User: The target is a secretion system C-terminal sorting domain-containing protein from Cyclobacterium, and the binder is a nanobody. Where do they meet?

Target: MKNILKSSAIAALMLVSLTSMAEEPSTSLTKGSEATSLVFKMNAPSQASSVSISDENGHTLFYEYVMDTDYSKLFNLKNLHSGTYHLNVNNEASTIVYSVAIKDKMVTSINKIESITPSVFEEEGQKVHLNLENKDLSKVNIKIQNEADAQFFGETLISQANIVKTFNFEKANKGNYTITVKDGKKVYQKNIHVN

Starting nanobody: QVQLVESGGGLVQAGGSLRLSCAASRRIPNLAFYAWFRQAPGKEREFVAKIEWSDDSTTYGDSVKGRFTISRDKGKNTVYLQMDSLKPEDTAVYYCAALEPGKGYVLDVYYIYWGQGTQVTVSS

Computed backbone of the complex, before any changes:
Amino acid sequence: MKNILKSSAIAALMLVSLTSMAEEPSTSLTKGSEATSLVFKMNAPSQASSVSISDENGHTLFYEYVMDTDYSKLFNLKNLHSGTYHLNVNNEASTIVYSVAIKDKMVTSINKIESITPSVFEEEGQKVHLNLENKDLSKVNIKIQNEADAQFFGETLISQANIVKTFNFEKANKGNYTITVKDGKKVYQKNIHVN
Amino acid sequence: QVQLVESGGGLVQAGGSLRLSCAASRRIPNLAFYAWFRQAPGKEREFVAKIEWSDDSTTYGDSVKGRFTISRDKGKNTVYLQMDSLKPEDTAVYYCAALEPGKGYVLDVYYIYWGQGTQVTVSS
Repeated sequence: MKNILKSSAIAALMLVSLTSMAEEPSTSLTKGSEATSLVFKMNAPSQASSVSISDENGHTLFYEYVMDTDYSKLFNLKNLHSGTYHLNVNNEASTIVYSVAIKDKMVTSINKIESITPSVFEEEGQKVHLNLENKDLSKVNIKIQNEADAQFFGETLISQANIVKTFNFEKANKGNYTITVKDGKKVYQKNIHVN
Repeated sequence: QVQLVESGGGLVQAGGSLRLSCAASRRIPNLAFYAWFRQAPGKEREFVAKIEWSDDSTTYGDSVKGRFTISRDKGKNTVYLQMDSLKPEDTAVYYCAALEPGKGYVLDVYYIYWGQGTQVTVSS
């Protein structure tokens, strides 16, 4: 009886998943009321996002965590030096970046950089660094599999907000490996070739 | 929750006039300014006019300067856009916006309340 009920719950979960795949997030960034102002507008249904503005050196000038489906702000950049600035929109599925050029107290260009899927992995030689923000404190499962053999590393992390791991393949057998990280509903994968 | 309701849009011949109204459902205690924006099909939303709430100073977009006038009635929480000498290129959805200062530590940041928009169509 319990197994049958769990199977029925799985079917119900699949139905909920179908209803939750309705819309892609949309954003716009346009010139505002003054030479240095920008209007940002976002519709991001059912996903938490962050919106930030940074300078060329990566210093954060604005950060906001967004829970609402509709988000709109006017940013006045009048006090910023000439240079290139970035407005970043991050969520679980993607990162959207706008590049904004300021010269002589004027916004001279606004360019949307192609959406960049967030990478939680960074390669350093035959090492792979994992850096995952887990703000929801979801259960995180980490698995490493070898393509030739069903060898794996497995770890489950509970209630950890920042997950930092280094996987060292320097002494691993020659072959292809896949790192899989599951963070609640999100899956990140990294393929590594060891010579 | 503040709601903005635009009215006064419609169809008008080139050279004609329209007056748009935007009424806020309640007073916004820390209001910085009201603005009008517009968006034509296939184009980005563009700034039209703003009025500073404290001193009635106004700013206009270059394409409408001299033809459009923004004004307000503080007692009714209402802002107006008088549009004269209308041209076909003024055809757009016009959006009212109310802007309230937000938390910005390094930048001046404003929260925007948007109206739903009103269509203005200028025929030749």

Reply: The site spans several strands and nearby loops. The binder's CDR3 loop pairs backbone to backbone with the target strand around Leu74, while its framework covers target Val39 and Lys41. Numbering is sequential along each chain, not by an antibody scheme. All structures and outcomes here are computed, not measured.

User: What happens with histidine in place of binder Lys50 and leucine in place of Lys103?

Reply: Lys50 touches target Ser33 and forms a salt bridge with Glu34; Lys103 has no consistent contact. This mutant is predicted to bind far worse. No reliable pose emerges. Losing the salt bridge may matter, but neither substitution is isolated.

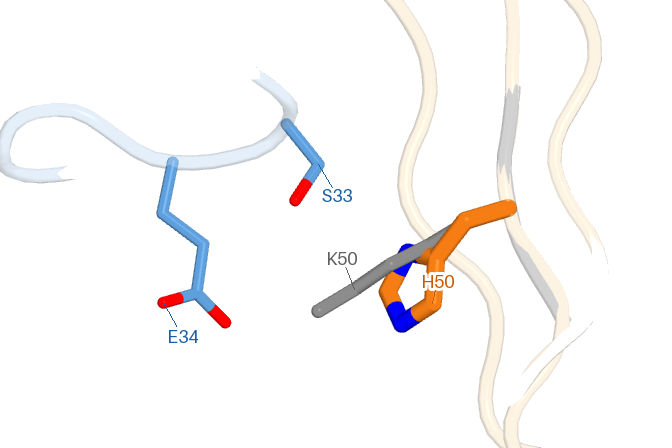
Histidine in place of Lys50 near target Ser33 and Glu34, with the old side chain gray, the new orange and target residues blue. These views use one predicted model apiece and draw its polar contacts as dashes; only those that persist from model to model count as bonds in the text.

User: And phenylalanine in place of Tyr110, with proline in place of Ile112?

Reply: Tyr110 packs against target Leu74, their backbones hydrogen-bonded, and Ile112 lies against target Ser72, Lys73 and Leu74. The calculation strongly disfavors the pair, leaving the pose uncertain. Proline lacks a backbone NH and could disturb strand pairing.

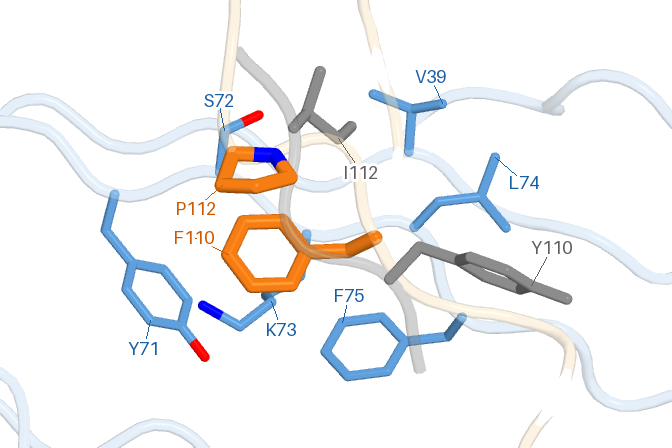
Phenylalanine in place of Tyr110 and proline in place of Ile112, beside target Ser72 to Phe75.

User: What about asparagine in place of Phe33 and tyrosine in place of Val106?

Reply: Phe33, in CDR1, grazes target Ser33 and Leu74, while Val106 brushes target Leu61. The result is a much poorer predicted binder. Asn33 makes no steady contact. Tyr106 rests on target Leu61, which binder Leu107 leaves, and binder Trp114 loses target Lys41. Either substitution could be responsible.

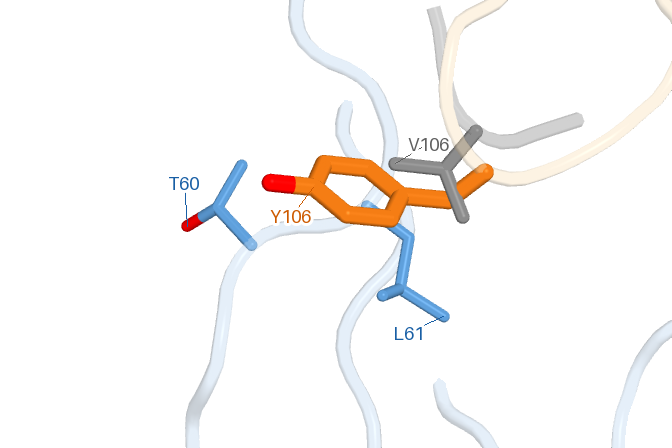
Tyrosine in place of Val106, near target Thr60 and Leu61.

User: Threonine in place of Leu107, with glutamine in place of Tyr111?

Reply: Leu107 sits in a hydrophobic patch of target Ile53, Leu61, Leu77 and Leu80; Tyr111 leans on target Lys73. Predicted binding is about the same, so the starting design remains the parent. Thr107 keeps only Leu77, but Gln111 hydrogen-bonds to target Lys73 and the Ser72 backbone. Binder Ile112 adds contact with target Val39 and a backbone bond to Ser72. These gains may offset the lost packing.

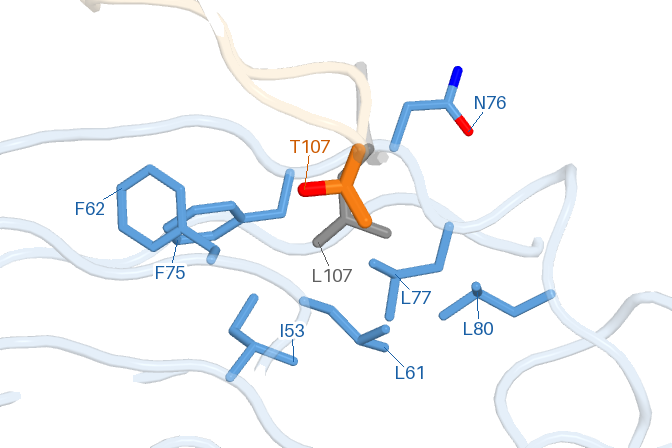
Threonine in place of Leu107, among target Ile53, Leu61, Leu77 and Leu80.

User: How do tryptophan in place of Leu107 and leucine in place of Ile112 fare?

Reply: Leu107 occupies that patch, and Ile112 covers target Ser72 to Leu74. The mutant is heavily disfavored by the calculation and cannot be placed confidently. Tryptophan may be too bulky, though the other substitution could suffice.

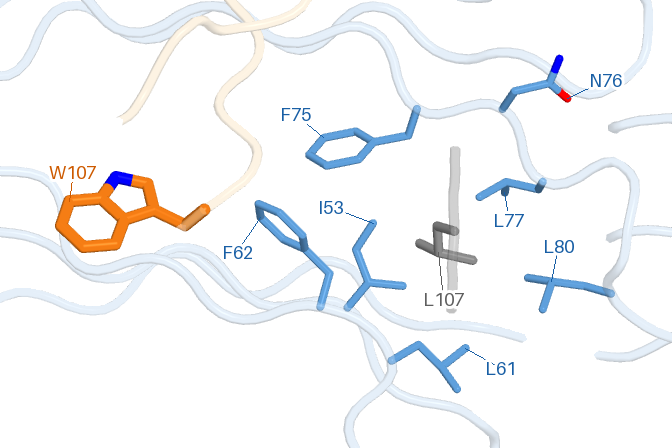
Tryptophan in place of Leu107, near target Ile53, Leu61 and Phe75.

User: Leucine in place of Asp108, with phenylalanine in place of Tyr110?

Reply: Asp108 makes a backbone bond with target Asn76 and a salt bridge with Lys78; Tyr110 pairs with target Leu74. Predicted binding is much worse, with no dependable pose. The missing charge or tyrosine hydroxyl might be the cause.

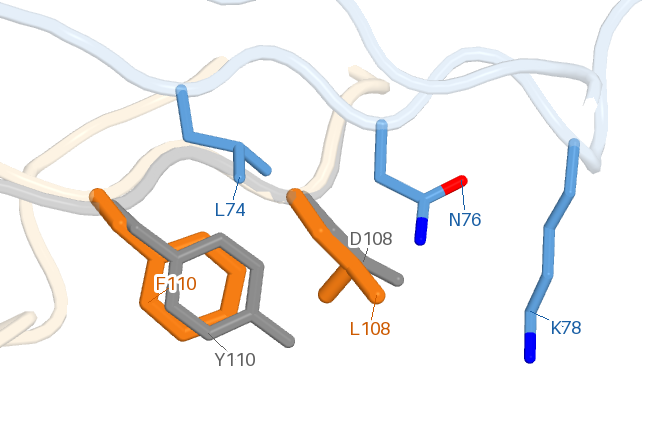
Leucine in place of Asp108 and phenylalanine in place of Tyr110, by target Leu74, Asn76 and Lys78.

User: Asparagine in place of Phe33, now with arginine in place of Lys103?

Reply: Phe33 only skims target Ser33 and Leu74, and Lys103 has no regular partner. This is a far poorer predicted binder, whose pose is unresolved. Arginine preserves the charge, so suspicion falls on the asparagine.

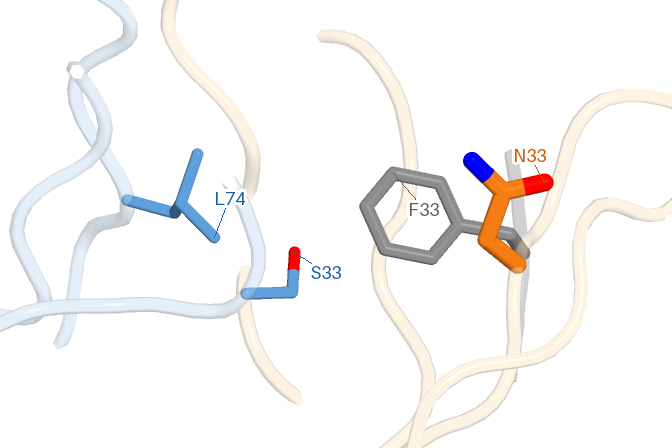
Asparagine in place of Phe33, near target Ser33 and Leu74.

User: What of glycine in place of Asp108 and methionine in place of Tyr111?

Reply: Asp108 engages target Asn76 and Lys78, and Tyr111 touches target Lys73. The calculation disfavors this mutant by a wide margin and gives no trustworthy contacts. Glycine's flexibility might loosen the paired strand.

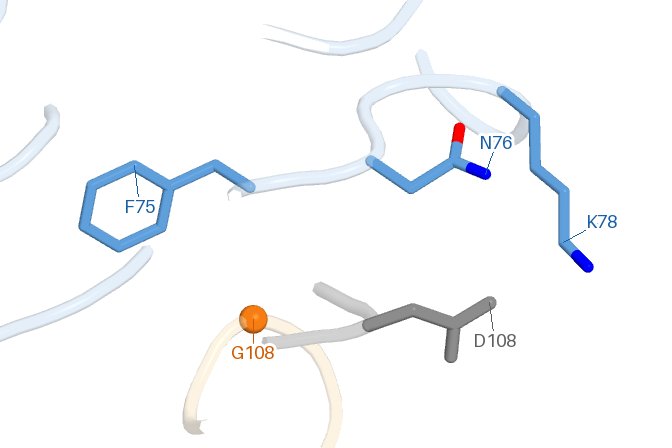
Glycine in place of Asp108, beside target Phe75, Asn76 and Lys78.

User: And asparagine in place of Phe33 alone?

Reply: Phe33 has just its light contact with target Ser33 and Leu74. The mutant is predicted to bind far worse. Asn33 finds no stable partner, and binder Trp114 loses target Lys41. This substitution could thus account for both earlier mutants containing it. The contacts hardly explain so large an effect; perhaps the ring supports the binder's own loops.

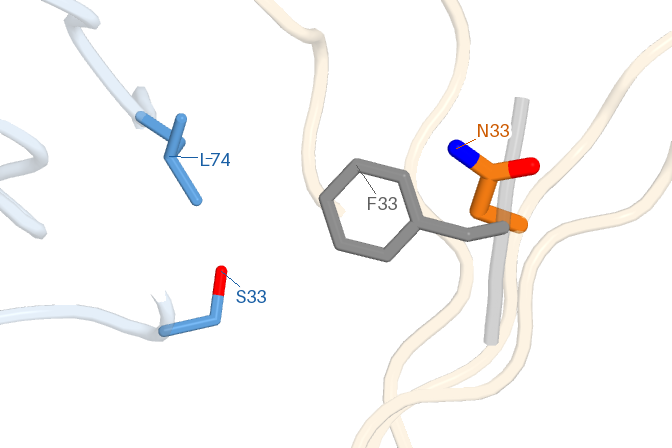
Asparagine in place of Phe33, with target Ser33 and Leu74.

User: Leucine in place of Ile112, by itself?

Reply: Ile112 rests along target Ser72, Lys73 and Leu74. Even this conservative substitution is strongly disfavored, and no clear pose remains. Isoleucine's branching next to the backbone suits strands, so shape probably matters here.

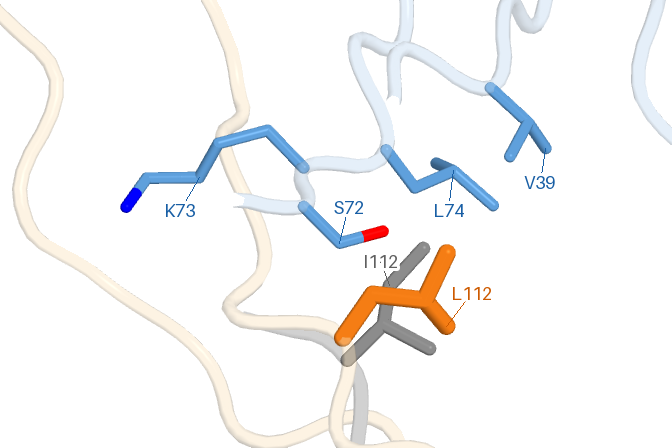
Leucine in place of Ile112, near target Val39 and Ser72 to Leu74.

User: What if arginine in place of Tyr110 accompanies leucine in place of Ile112?

Reply: Both original residues touch target Leu74, with Ile112 also reaching Ser72 and Lys73. Predicted binding is again far worse, and the pose uncertain. The leucine alone does that, so little can be inferred about arginine.

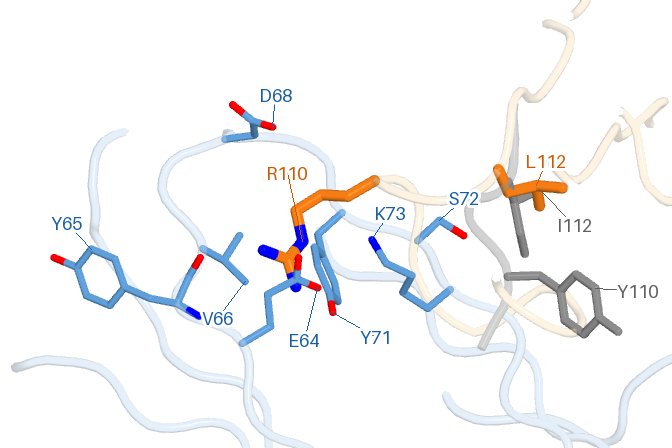
Arginine in place of Tyr110 and leucine in place of Ile112, near target Glu64, Tyr71, Ser72 and Lys73.

User: Lysine in place of Asp108, with valine in place of Tyr110?

Reply: Asp108 bonds with target Asn76 and Lys78, Tyr110 with target Leu74. Together the substitutions make a much poorer predicted binder, lacking a settled pose. Lysine might repel target Lys78, and valine offers less packing surface.

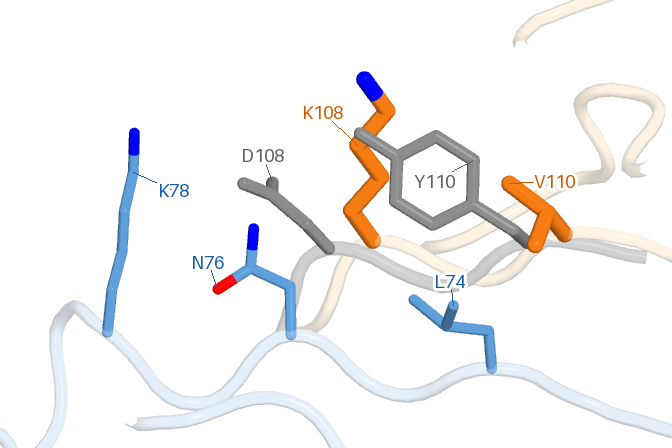
Lysine in place of Asp108 and valine in place of Tyr110, by target Leu74, Asn76 and Lys78.

User: How about threonine in place of Ile112?

Reply: Ile112 lines the target strand from Ser72 to Leu74. The calculation sharply disfavors threonine and yields no reliable pose. Threonine keeps the branching but is smaller and polar. Taken with leucine, this suggests the position needs both isoleucine's shape and its hydrophobic bulk.

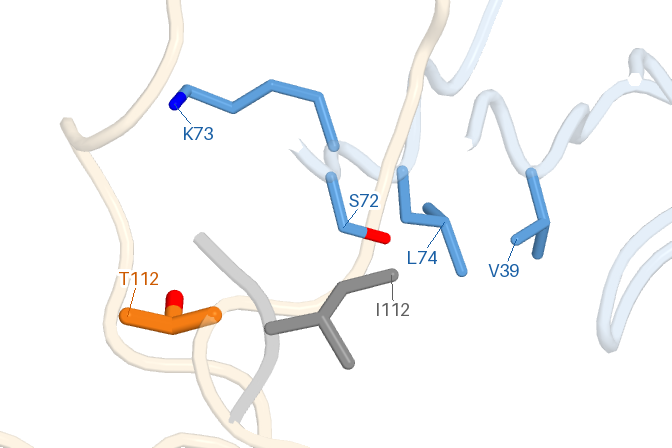
Threonine in place of Ile112, near target Val39 and Ser72 to Leu74.

User: Proline in place of Asp108, with arginine in place of Tyr111?

Reply: Asp108 holds target Asn76 and Lys78, while Tyr111 lies on target Lys73. This mutant is predicted to bind better and becomes the parent. Pro108 gives up the salt bridge, but keeps the backbone bond with Asn76 and packs against it. Arg111 only grazes target Ser72 and Lys73. Binder Ile112 gains target Val39, and binder Lys50 loses target Ser33.

Mutants with leucine, glycine or lysine at 108 also lack the negative charge, so proline may differ by stiffening the loop in a suitable shape. Each comes with a second substitution, however, so the credit is uncertain.

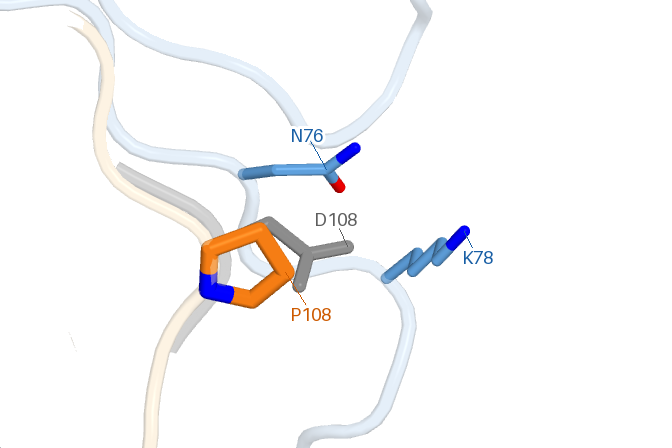
Proline in place of Asp108, beside target Asn76 and Lys78.

User: On that parent, asparagine in place of Gly104 and tyrosine in place of Val106?

Reply: Gly104 has no lasting contact, and Val106 now sits against target Leu61. The calculation favors the pair, and both carry forward. Asn104 hydrogen-bonds to the target's Leu61 backbone and touches Phe62, while Tyr106 covers Leu61. Binder Leu107 gains target Phe75 but loses Ile53 and Leu80. The added anchoring may help, though neither substitution is isolated. The earlier Tyr106 mutant probably suffers from its Asn33.

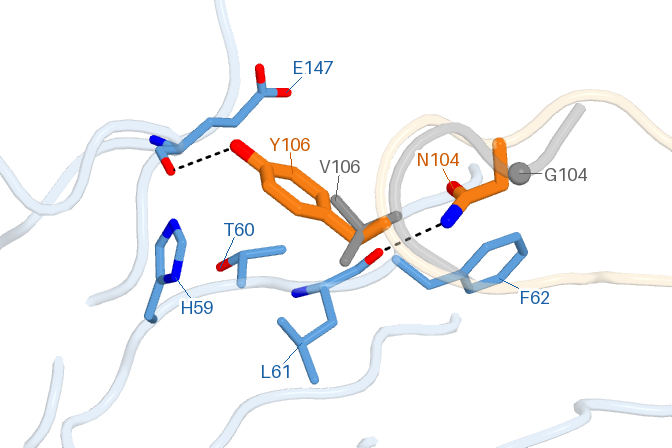
Asparagine in place of Gly104 and tyrosine in place of Val106, near target His59, Leu61 and Phe62.

User: And methionine in place of Leu107?

Reply: In this parent, Leu107 touches target Leu61 and Phe75. Methionine gives a better predicted binder and is kept. It retains both contacts and reaches target Ile53, although binder Val109 loses target Lys73. A long, flexible side chain plausibly fits this patch better than a branched one, without tryptophan's bulk.

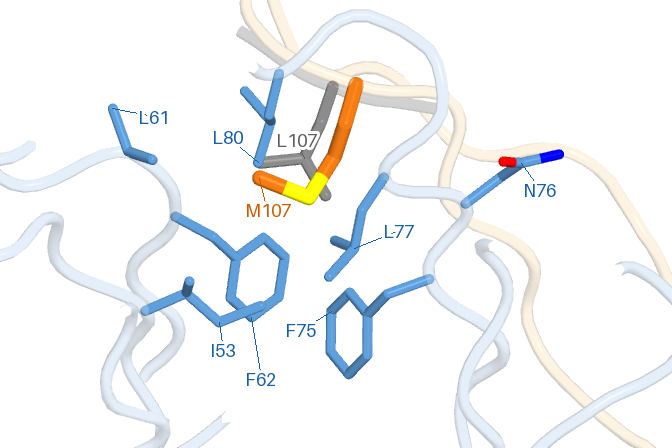
Methionine in place of Leu107, among target Ile53, Leu61 and Phe75.

User: Which design is best overall, and what does this target want?

Reply: The design with Asn104, Tyr106, Met107, Pro108 and Arg111 is predicted to bind far better than the start, with a confidently modelled interface.

Its sequence: QVQLVESGGGLVQAGGSLRLSCAASRRIPNLAFYAWFRQAPGKEREFVAKIEWSDDSTTYGDSVKGRFTISRDKGKNTVYLQMDSLKPEDTAVYYCAALEPGKNYYMPVYRIYWGQGTQVTVSS

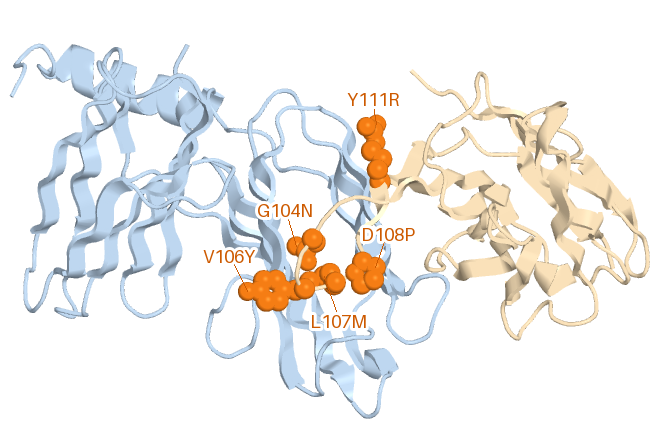
The final complex, target pale blue and binder pale orange, with side chains that differ from the start as orange spheres.

The predictions favor a CDR3 that pairs like a strand, with binder Pro108, Tyr110 and Ile112 making backbone bonds to target Asn76, Leu74 and Ser72. Hydrophobic Met107 and Val109 cover target Ile53, Leu61, Phe62 and Phe75. Polar Asn104 bonds to the target's Leu61 backbone, and aromatic Tyr106 lies over target His59 and Leu61, hydrogen-bonding to the histidine. Outside the loop, binder Phe37 and Trp114 cover target Val39, and binder Lys50 pairs with target Glu34. Position 111 appears more tolerant.

The predictions most clearly disfavor asparagine in place of Phe33, and leucine or threonine in place of Ile112. Binder Lys50 and Tyr110 also seem best kept, though that evidence comes only from paired substitutions.